# Reshaping an antibody Fv against a Halobacillus heavy-metal-associated domain

The target is a heavy-metal-associated domain-containing protein from an unclassified Halobacillus, possibly just one domain of it: MKEMTLKVKEITGPSDKDIITDNLAAVWGVRSTKVNAPLGEVTISYNEEAASRVDIEQAVKNAGFTLI

The starting binder is an antibody Fv: VH: EVKLVESGGGLVQPGGSLRLSCATSGFTFGDYHMAWVRQPPGKALEWLAFIWSKLSDGTTDYSASVKGRFTISRDNSQSILYLQMNTLRAEDSATYYCARWPSFRYPDSYWGQGTLVTVSA VL: QVLMTQTPLSLPVSLGDQASISCRSSQSLLTSKGFNALEWYLQKPGQSPKLLIYKASNRASGVPDRFSGSGSGTDFTLKISRVEAEDLGVYYCFQMEYYPPTFGGGTKLEIK

Co-folded model of the target and the binder:
Amino acid sequence: MKEMTLKVKEITGPSDKDIITDNLAAVWGVRSTKVNAPLGEVTISYNEEAASRVDIEQAVKNAGFTLI
Amino acid sequence: EVKLVESGGGLVQPGGSLRLSCATSGFTFGDYHMAWVRQPPGKALEWLAFIWSKLSDGTTDYSASVKGRFTISRDNSQSILYLQMNTLRAEDSATYYCARWPSFRYPDSYWGQGTLVTVSA
Amino acid sequence: QVLMTQTPLSLPVSLGDQASISCRSSQSLLTSKGFNALEWYLQKPGQSPKLLIYKASNRASGVPDRFSGSGSGTDFTLKISRVEAEDLGVYYCFQMEYYPPTFGGGTKLEIK
Repeated sequence: MKEMTLKVKEITGPSDKDIITDNLAAVWGVRSTKVNAPLGEVTISYNEEAASRVDIEQAVKNAGFTLI
Repeated sequence: EVKLVESGGGLVQPGGSLRLSCATSGFTFGDYHMAWVRQPPGKALEWLAFIWSKLSDGTTDYSASVKGRFTISRDNSQSILYLQMNTLRAEDSATYYCARWPSFRYPDSYWGQGTLVTVSA
Repeated sequence: QVLMTQTPLSLPVSLGDQASISCRSSQSLLTSKGFNALEWYLQKPGQSPKLLIYKASNRASGVPDRFSGSGSGTDFTLKISRVEAEDLGVYYCFQMEYYPPTFGGGTKLEIK
């Protein structure tokens, strides 16, 4: 299990947290997601044998958010 | 069958405390966002608090009107949602609803029938 | 906080009429993903609220197609194409784009 933190542009409200979390939950191997909206940070706990950093980054982009 | 039942309402004096319970069944409780919403008699709905699903970090958010006085919590083993209400005021008098809140993935909403809280001297 | 203003406060209609309810927010509800974080709820007399519309325009499960939501940004409309008796009650809009999420003040739909 690994943990990574991404900086994400424009997390303004509850709907954004819900969207990011839902898209990350669809990635095989993601166990949990923690969103710090004021800091624009998303911390993902995942099984690195099931998901890569690229898979996780792509899920955030697919959710409509820009990585910093 | 999704079911939510609030209990614990009643008459309380200003400055008092009350704990509301919401017994749930028919769904995997920890997978869903849960909320408390109140409605004073004849008035509009007011959102009070969320507790987020386990996947969404399980944290809590509060309206300014109750932050610091009310605490939302859950017991996942019993599938019960709670609202601890402290330092009650007359303006807290309302029907209190618990709700399984819609999310992006699960856009359905289920509400209990409400429990009445009356704060008066 | 985002202010949600509904008009009218009360809407008397005859059965079979079209009804239109407005919701205006003090800030844009358009998310970065391109949808509006706005919901509509109906509270029938003596009942708890029930979700009608999510993402401004999507009907919730079991909601008849005579209900439609429209609008974007700050101005939203709920329309009922042909009002039926079971549509009576108070309609609320609700936003989730900003902390804290907030309800509108409600619009009461009543016959006559």

The site centres on the target's helical stretch from Pro14 to Ala25, flanked by the Thr12–Gly13 loop, the Arg31–Val35 strand and Asn62–Phe65. Every structure here is a prediction, and every binding outcome is computed from those structures, not measured.

Numbering is sequential along each chain rather than by an antibody scheme. Binder residues are labelled heavy-chain or light-chain, and all others are the target's. Each design modifies the incumbent, the best sequence so far, and is compared with it.

## Design 1

Heavy-chain F104L with light-chain M96S makes the modelled interaction much stronger, and this design becomes the incumbent. In CDR-H3, heavy-chain Leu104 keeps the backbone hydrogen bond to Asp18 and the packing against Ile19 and Asp22, and now packs against Asp18 too. In CDR-L3, light-chain Ser96 preserves methionine's contacts with Pro14 and Ser15.

Smaller side chains may let the helix settle closer, though neither replacement can be credited alone. Elsewhere, heavy-chain Ser56 gains a hydrogen bond to Thr21, while light-chain Glu97 loses one to Thr12.

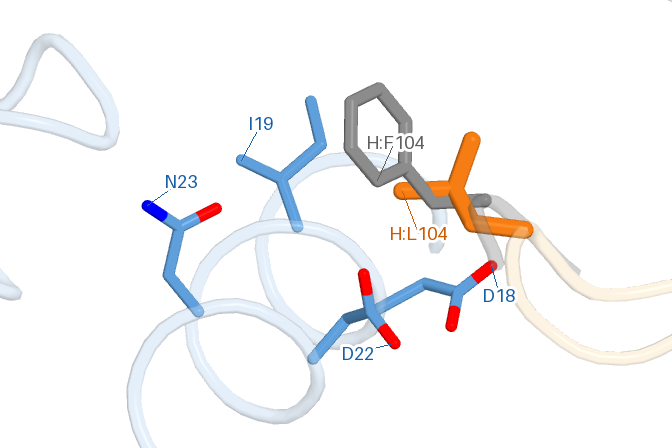
Heavy-chain F104L beside Asp18, Ile19 and Asp22, with the old side chain gray, the new one orange and target residues blue. Throughout, dashed lines are the polar contacts of just the one model drawn; the text counts only contacts that most of the models share.

## Design 2

Light-chain Y98F and Y99F are together predicted to be neutral, so the incumbent stays. Both CDR-L3 rings remain engaged. Light-chain Phe98 still rests on Thr12, and light-chain Phe99 keeps its backbone bond there while shifting some packing from Thr12 to Lys17. Neither tyrosine hydroxyl seems necessary.

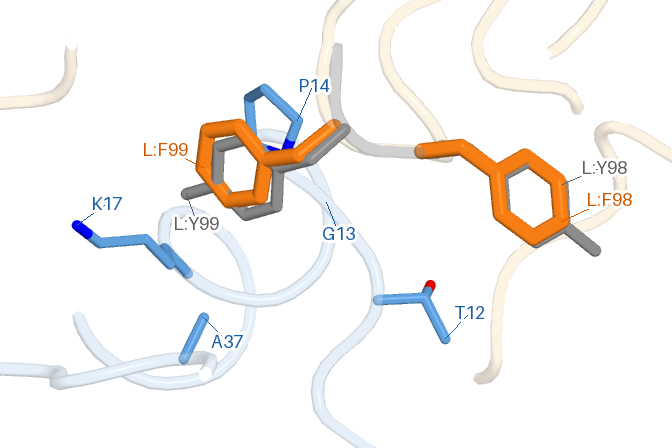
Light-chain Y98F and Y99F with target Thr12, Gly13, Pro14, Lys17 and Ala37.

## Design 3

For heavy-chain D57A with light-chain Y99K, the predicted effect is strongly negative, and both are dropped. The complex can no longer be modelled reliably, so only the old contacts offer clues. Alanine cannot make the salt bridge from heavy-chain Asp57, in CDR-H2, to Lys34. Lysine puts a flexible, charged chain where light-chain Tyr99 covered Thr12, Gly13, Pro14 and Ala37. Either could be responsible.

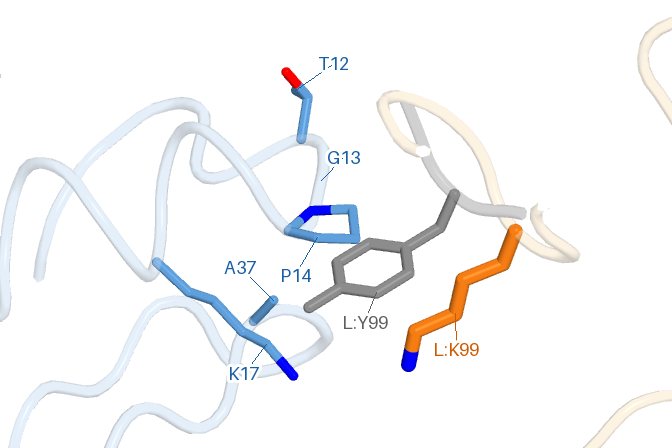
Light-chain Y99K with target Thr12, Gly13, Pro14, Lys17 and Ala37.

## Design 4

The modelled interaction gets much weaker with heavy-chain L55Y and light-chain Y98D, and the incumbent stands. Heavy-chain Tyr55 retains leucine's backbone bond to Thr33, but light-chain Asp98 only grazes the loop where tyrosine packed against Thr12. Lost packing is a plausible cause, although the bulkier heavy-chain residue may contribute.

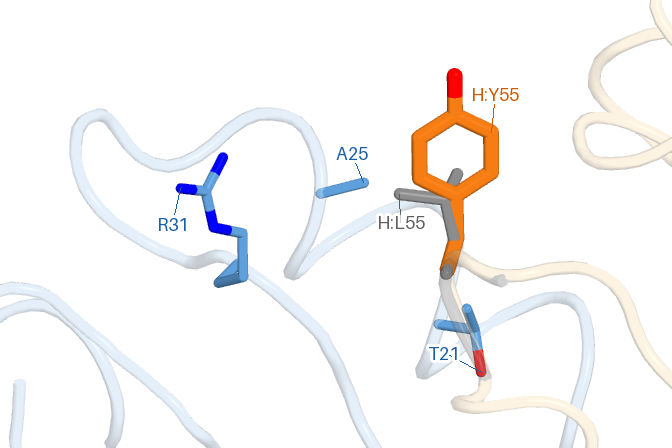
Heavy-chain L55Y near target Thr21, Ala25 and Arg31.

## Design 5

Heavy-chain S56I plus light-chain Y98Q is predicted to be deleterious and is set aside. Isoleucine touches Thr21 but lacks the hydroxyl for serine's hydrogen bond. Glutamine, like aspartate before it, hardly reaches Thr12, suggesting that light-chain position 98 prefers a more hydrophobic side chain. Heavy-chain Leu104 also loses its packing against Asp22.

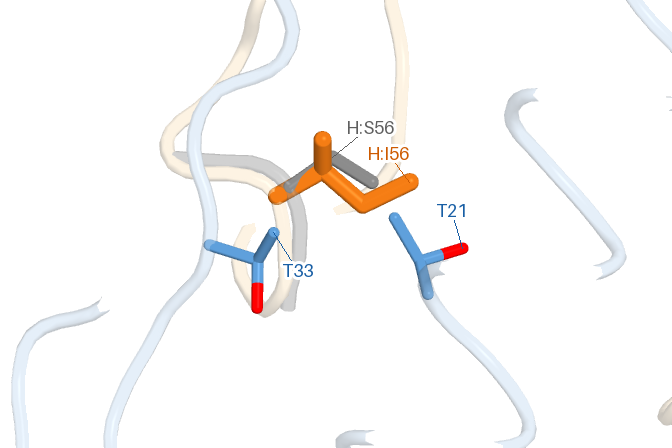
Heavy-chain S56I beside target Thr21 and Thr33.

## Design 6

Heavy-chain S56E and light-chain E97R have a large positive predicted effect, giving a new incumbent. Light-chain Glu97 sat close to Asp16, placing two negative charges together. Arginine turns that into a salt bridge and also hydrogen-bonds to Thr12.

Heavy-chain Glu56 trades the Thr21 hydrogen bond for packing, and light-chain Lys33 gains a hydrogen bond to Asn23. The charge reversal is the likeliest source of the gain, but it is not tested alone.

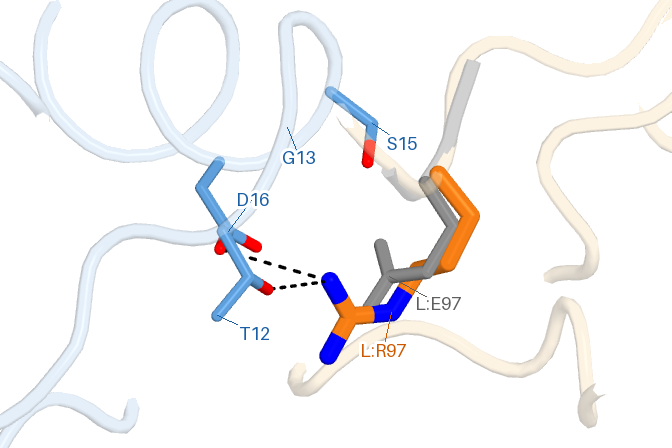
Light-chain E97R with target Thr12, Gly13, Ser15 and Asp16.

## Design 7

Heavy-chain D57Y with light-chain R97Y weakens the modelled interaction sharply, and neither is kept. Heavy-chain Tyr57 spreads along the target strand from Ser32 to Lys34 and hydrogen-bonds to Ser32. However, the salt bridges to Lys34 and Asp16 both disappear, as does the hydrogen bond from heavy-chain Thr59 to Lys17. Extra aromatic contact apparently cannot make up for these polar pairings.

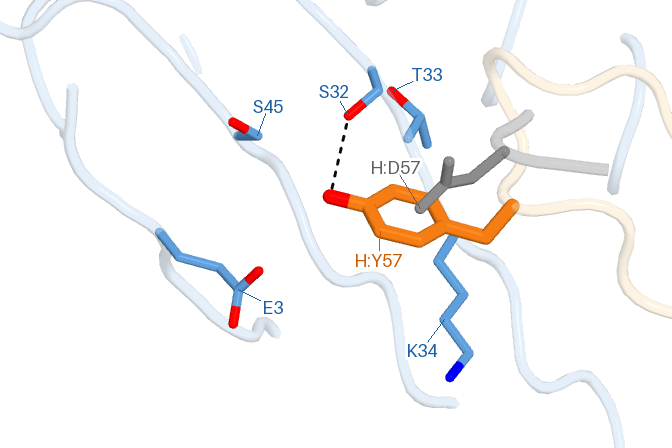
Heavy-chain D57Y near target Ser32, Thr33 and Lys34.

## Design 8

With light-chain S96T and Y99Q, the predicted effect is negative, leaving the incumbent in place. Threonine adds a hydrogen bond to Ser15 but stops packing against Pro14. Glutamine keeps the backbone bond to Thr12 while losing all of tyrosine's packing. Both withdraw from Pro14, whose nonpolar ring probably benefits from cover.

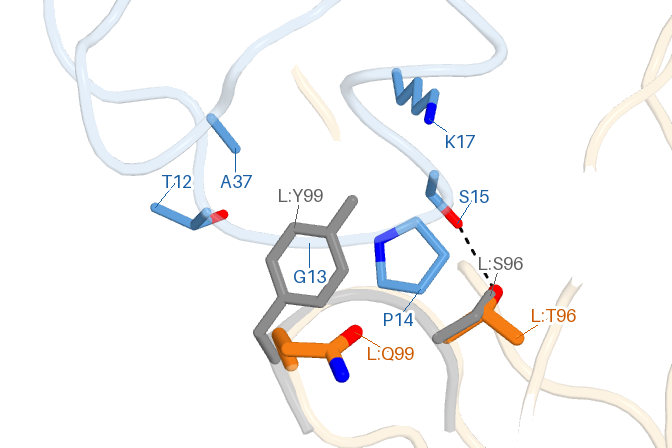
Light-chain S96T and Y99Q around target Thr12, Gly13, Pro14 and Ser15.

## Design 9

Light-chain S96G and R97Q are predicted to be deleterious as a pair and are discarded. Glycine preserves the backbone bonds to Ser15 but has no side chain to lay against Pro14. Glutamine bonds to Thr12 and Gly13 through its backbone, yet has no charge to pair with Asp16. Backbone bonds alone seem unable to compensate.

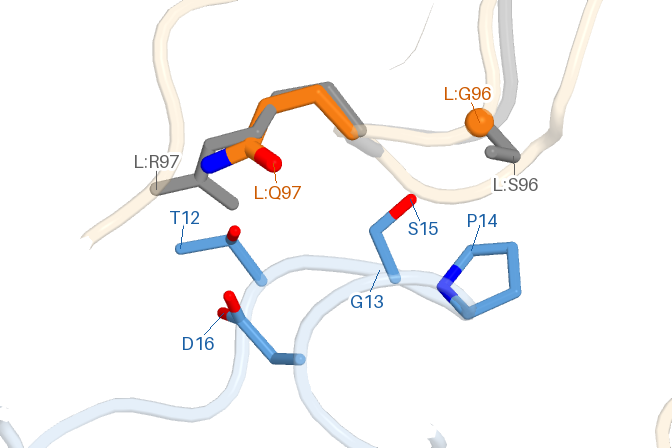
Light-chain S96G and R97Q with target Thr12 through Asp16.

## Design 10

The modelled interaction is essentially unchanged by heavy-chain E56N and light-chain A37T, so neither carries forward. Asparagine adds a hydrogen bond to the existing Thr21 packing. In CDR-L1, threonine packs against Ser15, which alanine only brushed. These added contacts bring no clear predicted gain.

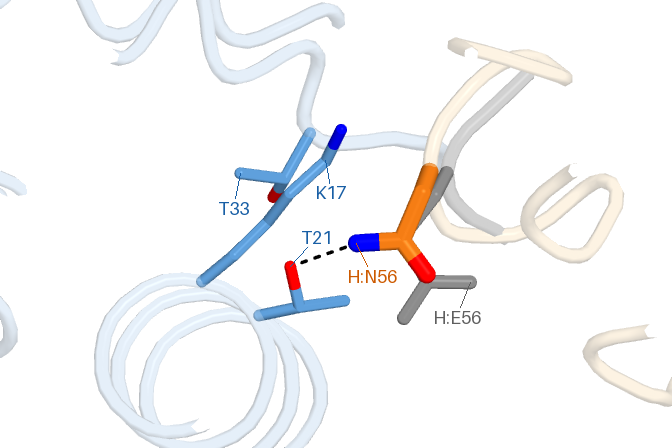
Heavy-chain E56N near target Lys17, Thr21 and Thr33.

## Design 11

Heavy-chain S103Y with light-chain Y98M has a neutral predicted effect, and the incumbent remains. In CDR-H3, tyrosine turns a glancing contact with Asp18 into packing, without evident benefit. Methionine maintains the packing against Thr12, so light-chain position 98 appears not to need a ring.

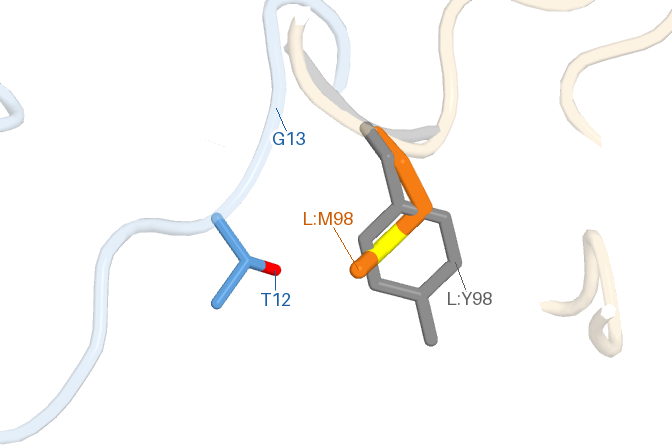
Light-chain Y98M beside target Thr12 and Gly13.

## Design 12

Light-chain T31L and A37F are predicted to be highly deleterious together and are rejected. Leucine still packs against Ile19, and phenylalanine reaches both Ser15 and Ile19. Their neighbours suffer, however: light-chain Lys33 and Phe35 lose Ile19, and the lysine's hydrogen bond to Asn23 breaks. The added bulk probably pushes the rest of CDR-L1 off the helix.

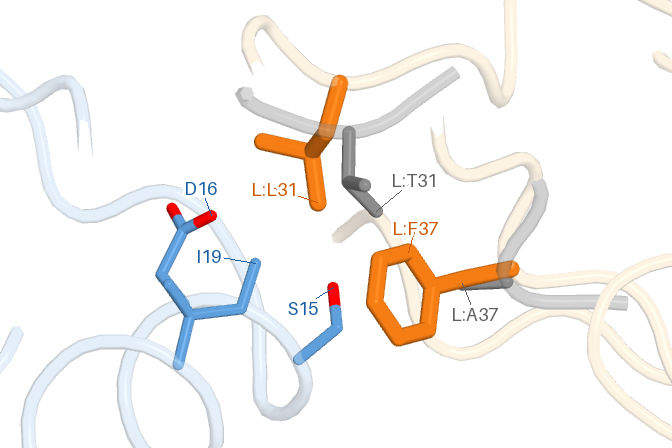
Light-chain T31L and A37F with target Ser15, Asp16 and Ile19.

## Design 13

Combining heavy-chain L55T with light-chain Y98M is predicted to be neutral, so the incumbent holds. Methionine again packs against Thr12. Threonine gives up leucine's packing against Thr21 and Ala25 but keeps the backbone bond to Thr33, suggesting that this packing is dispensable.

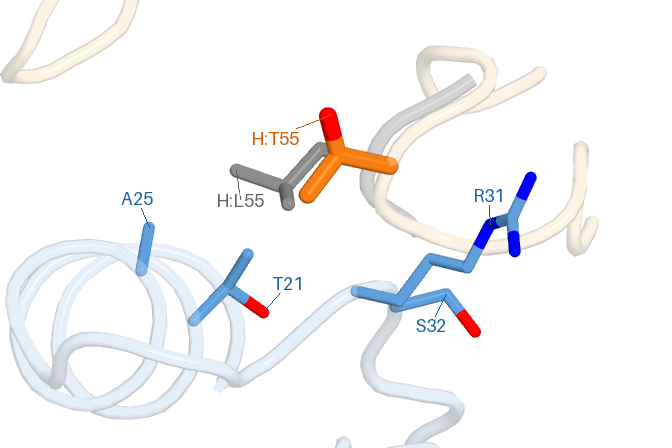
Heavy-chain L55T near target Thr21, Ala25, Arg31 and Ser32.

## Design 14

The modelled interaction gets stronger with heavy-chain H33F and E56S, and the pair enters the incumbent. Heavy-chain Ser56 restores the starting residue and the Thr21 hydrogen bond. In CDR-H1, histidine was only skimming Asp18, and phenylalanine makes no lasting target contact. Since asparagine also bonded to Thr21 without a gain in design 10, the contacts do not fully explain this result.

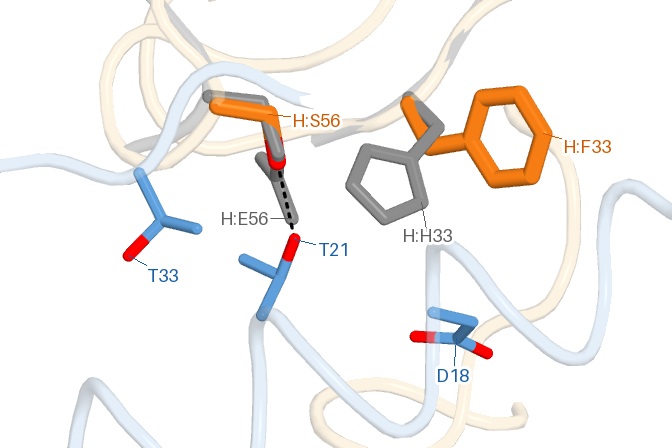
Heavy-chain H33F and E56S with target Asp18, Thr21 and Thr33.

## Design 15

Heavy-chain T59V with light-chain Y99V has a strongly negative predicted effect, and both are dropped. No dependable binding arrangement emerges. Valine matches the shape of heavy-chain Thr59 but lacks the hydroxyl that bonded to Lys17. At light-chain position 99, it is probably too short to cover the patch around Pro14. The two effects cannot be separated.

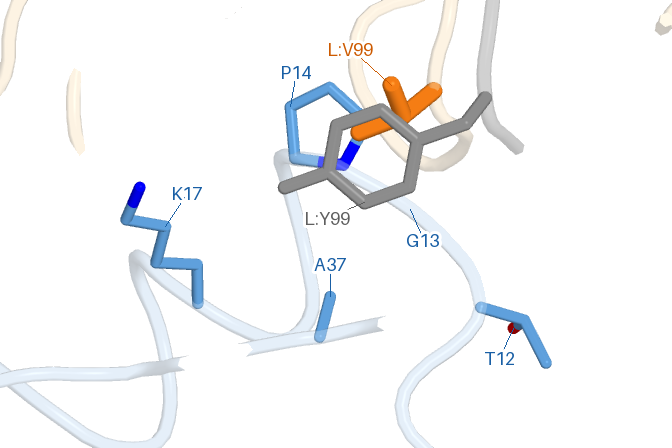
Light-chain Y99V, laid onto the earlier design's pose, with target Thr12, Gly13, Pro14, Lys17 and Ala37.

## What this target wants

Design 14 is the best overall, with a confidently modelled interface and much stronger predicted binding than the start. It carries heavy-chain H33F and F104L and light-chain M96S and E97R.

Its sequence is: VH: EVKLVESGGGLVQPGGSLRLSCATSGFTFGDYFMAWVRQPPGKALEWLAFIWSKLSDGTTDYSASVKGRFTISRDNSQSILYLQMNTLRAEDSATYYCARWPSLRYPDSYWGQGTLVTVSA VL: QVLMTQTPLSLPVSLGDQASISCRSSQSLLTSKGFNALEWYLQKPGQSPKLLIYKASNRASGVPDRFSGSGSGTDFTLKISRVEAEDLGVYYCFQSRYYPPTFGGGTKLEIK

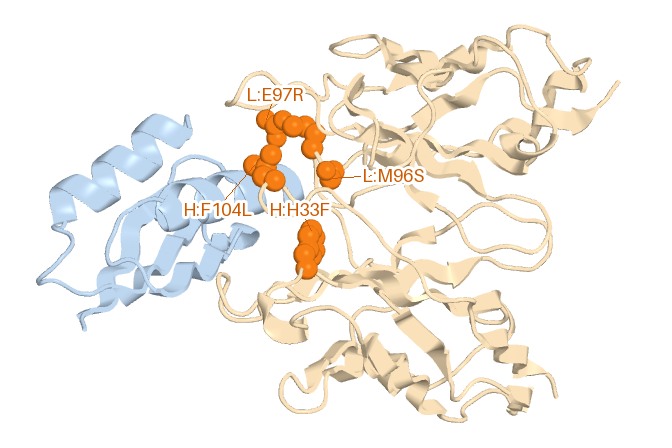
The final complex, with the target pale blue, the binder pale orange and side chains that differ from the start as orange spheres.

Because replacements came in pairs, individual preferences are inferences. The predictions favor covering target Pro14, where heavy-chain Phe50 and Trp52 meet light-chain Ser96, Tyr99 and Pro101. Light-chain position 99 does best with an aromatic ring, while light-chain position 98 accepts tyrosine, phenylalanine or methionine against Thr12.

They also favor complementary charge and polarity: light-chain Arg97 opposite Asp16, heavy-chain Asp57 beside Lys34, and heavy-chain Thr59 and Asp61 at Lys17. Along the helix, the preferred side chains are modest in size, with heavy-chain Leu104 against Asp18, Ile19 and Asp22, heavy-chain Ser56 at Thr21, and light-chain Thr31 leaving room for light-chain Lys33 and Phe35 at Ile19.

The predictions disfavor an acid facing Asp16, aspartate or glutamine at light-chain position 98, losing the ring at light-chain position 99, and crowding CDR-L1, even when the larger side chain makes new contacts of its own.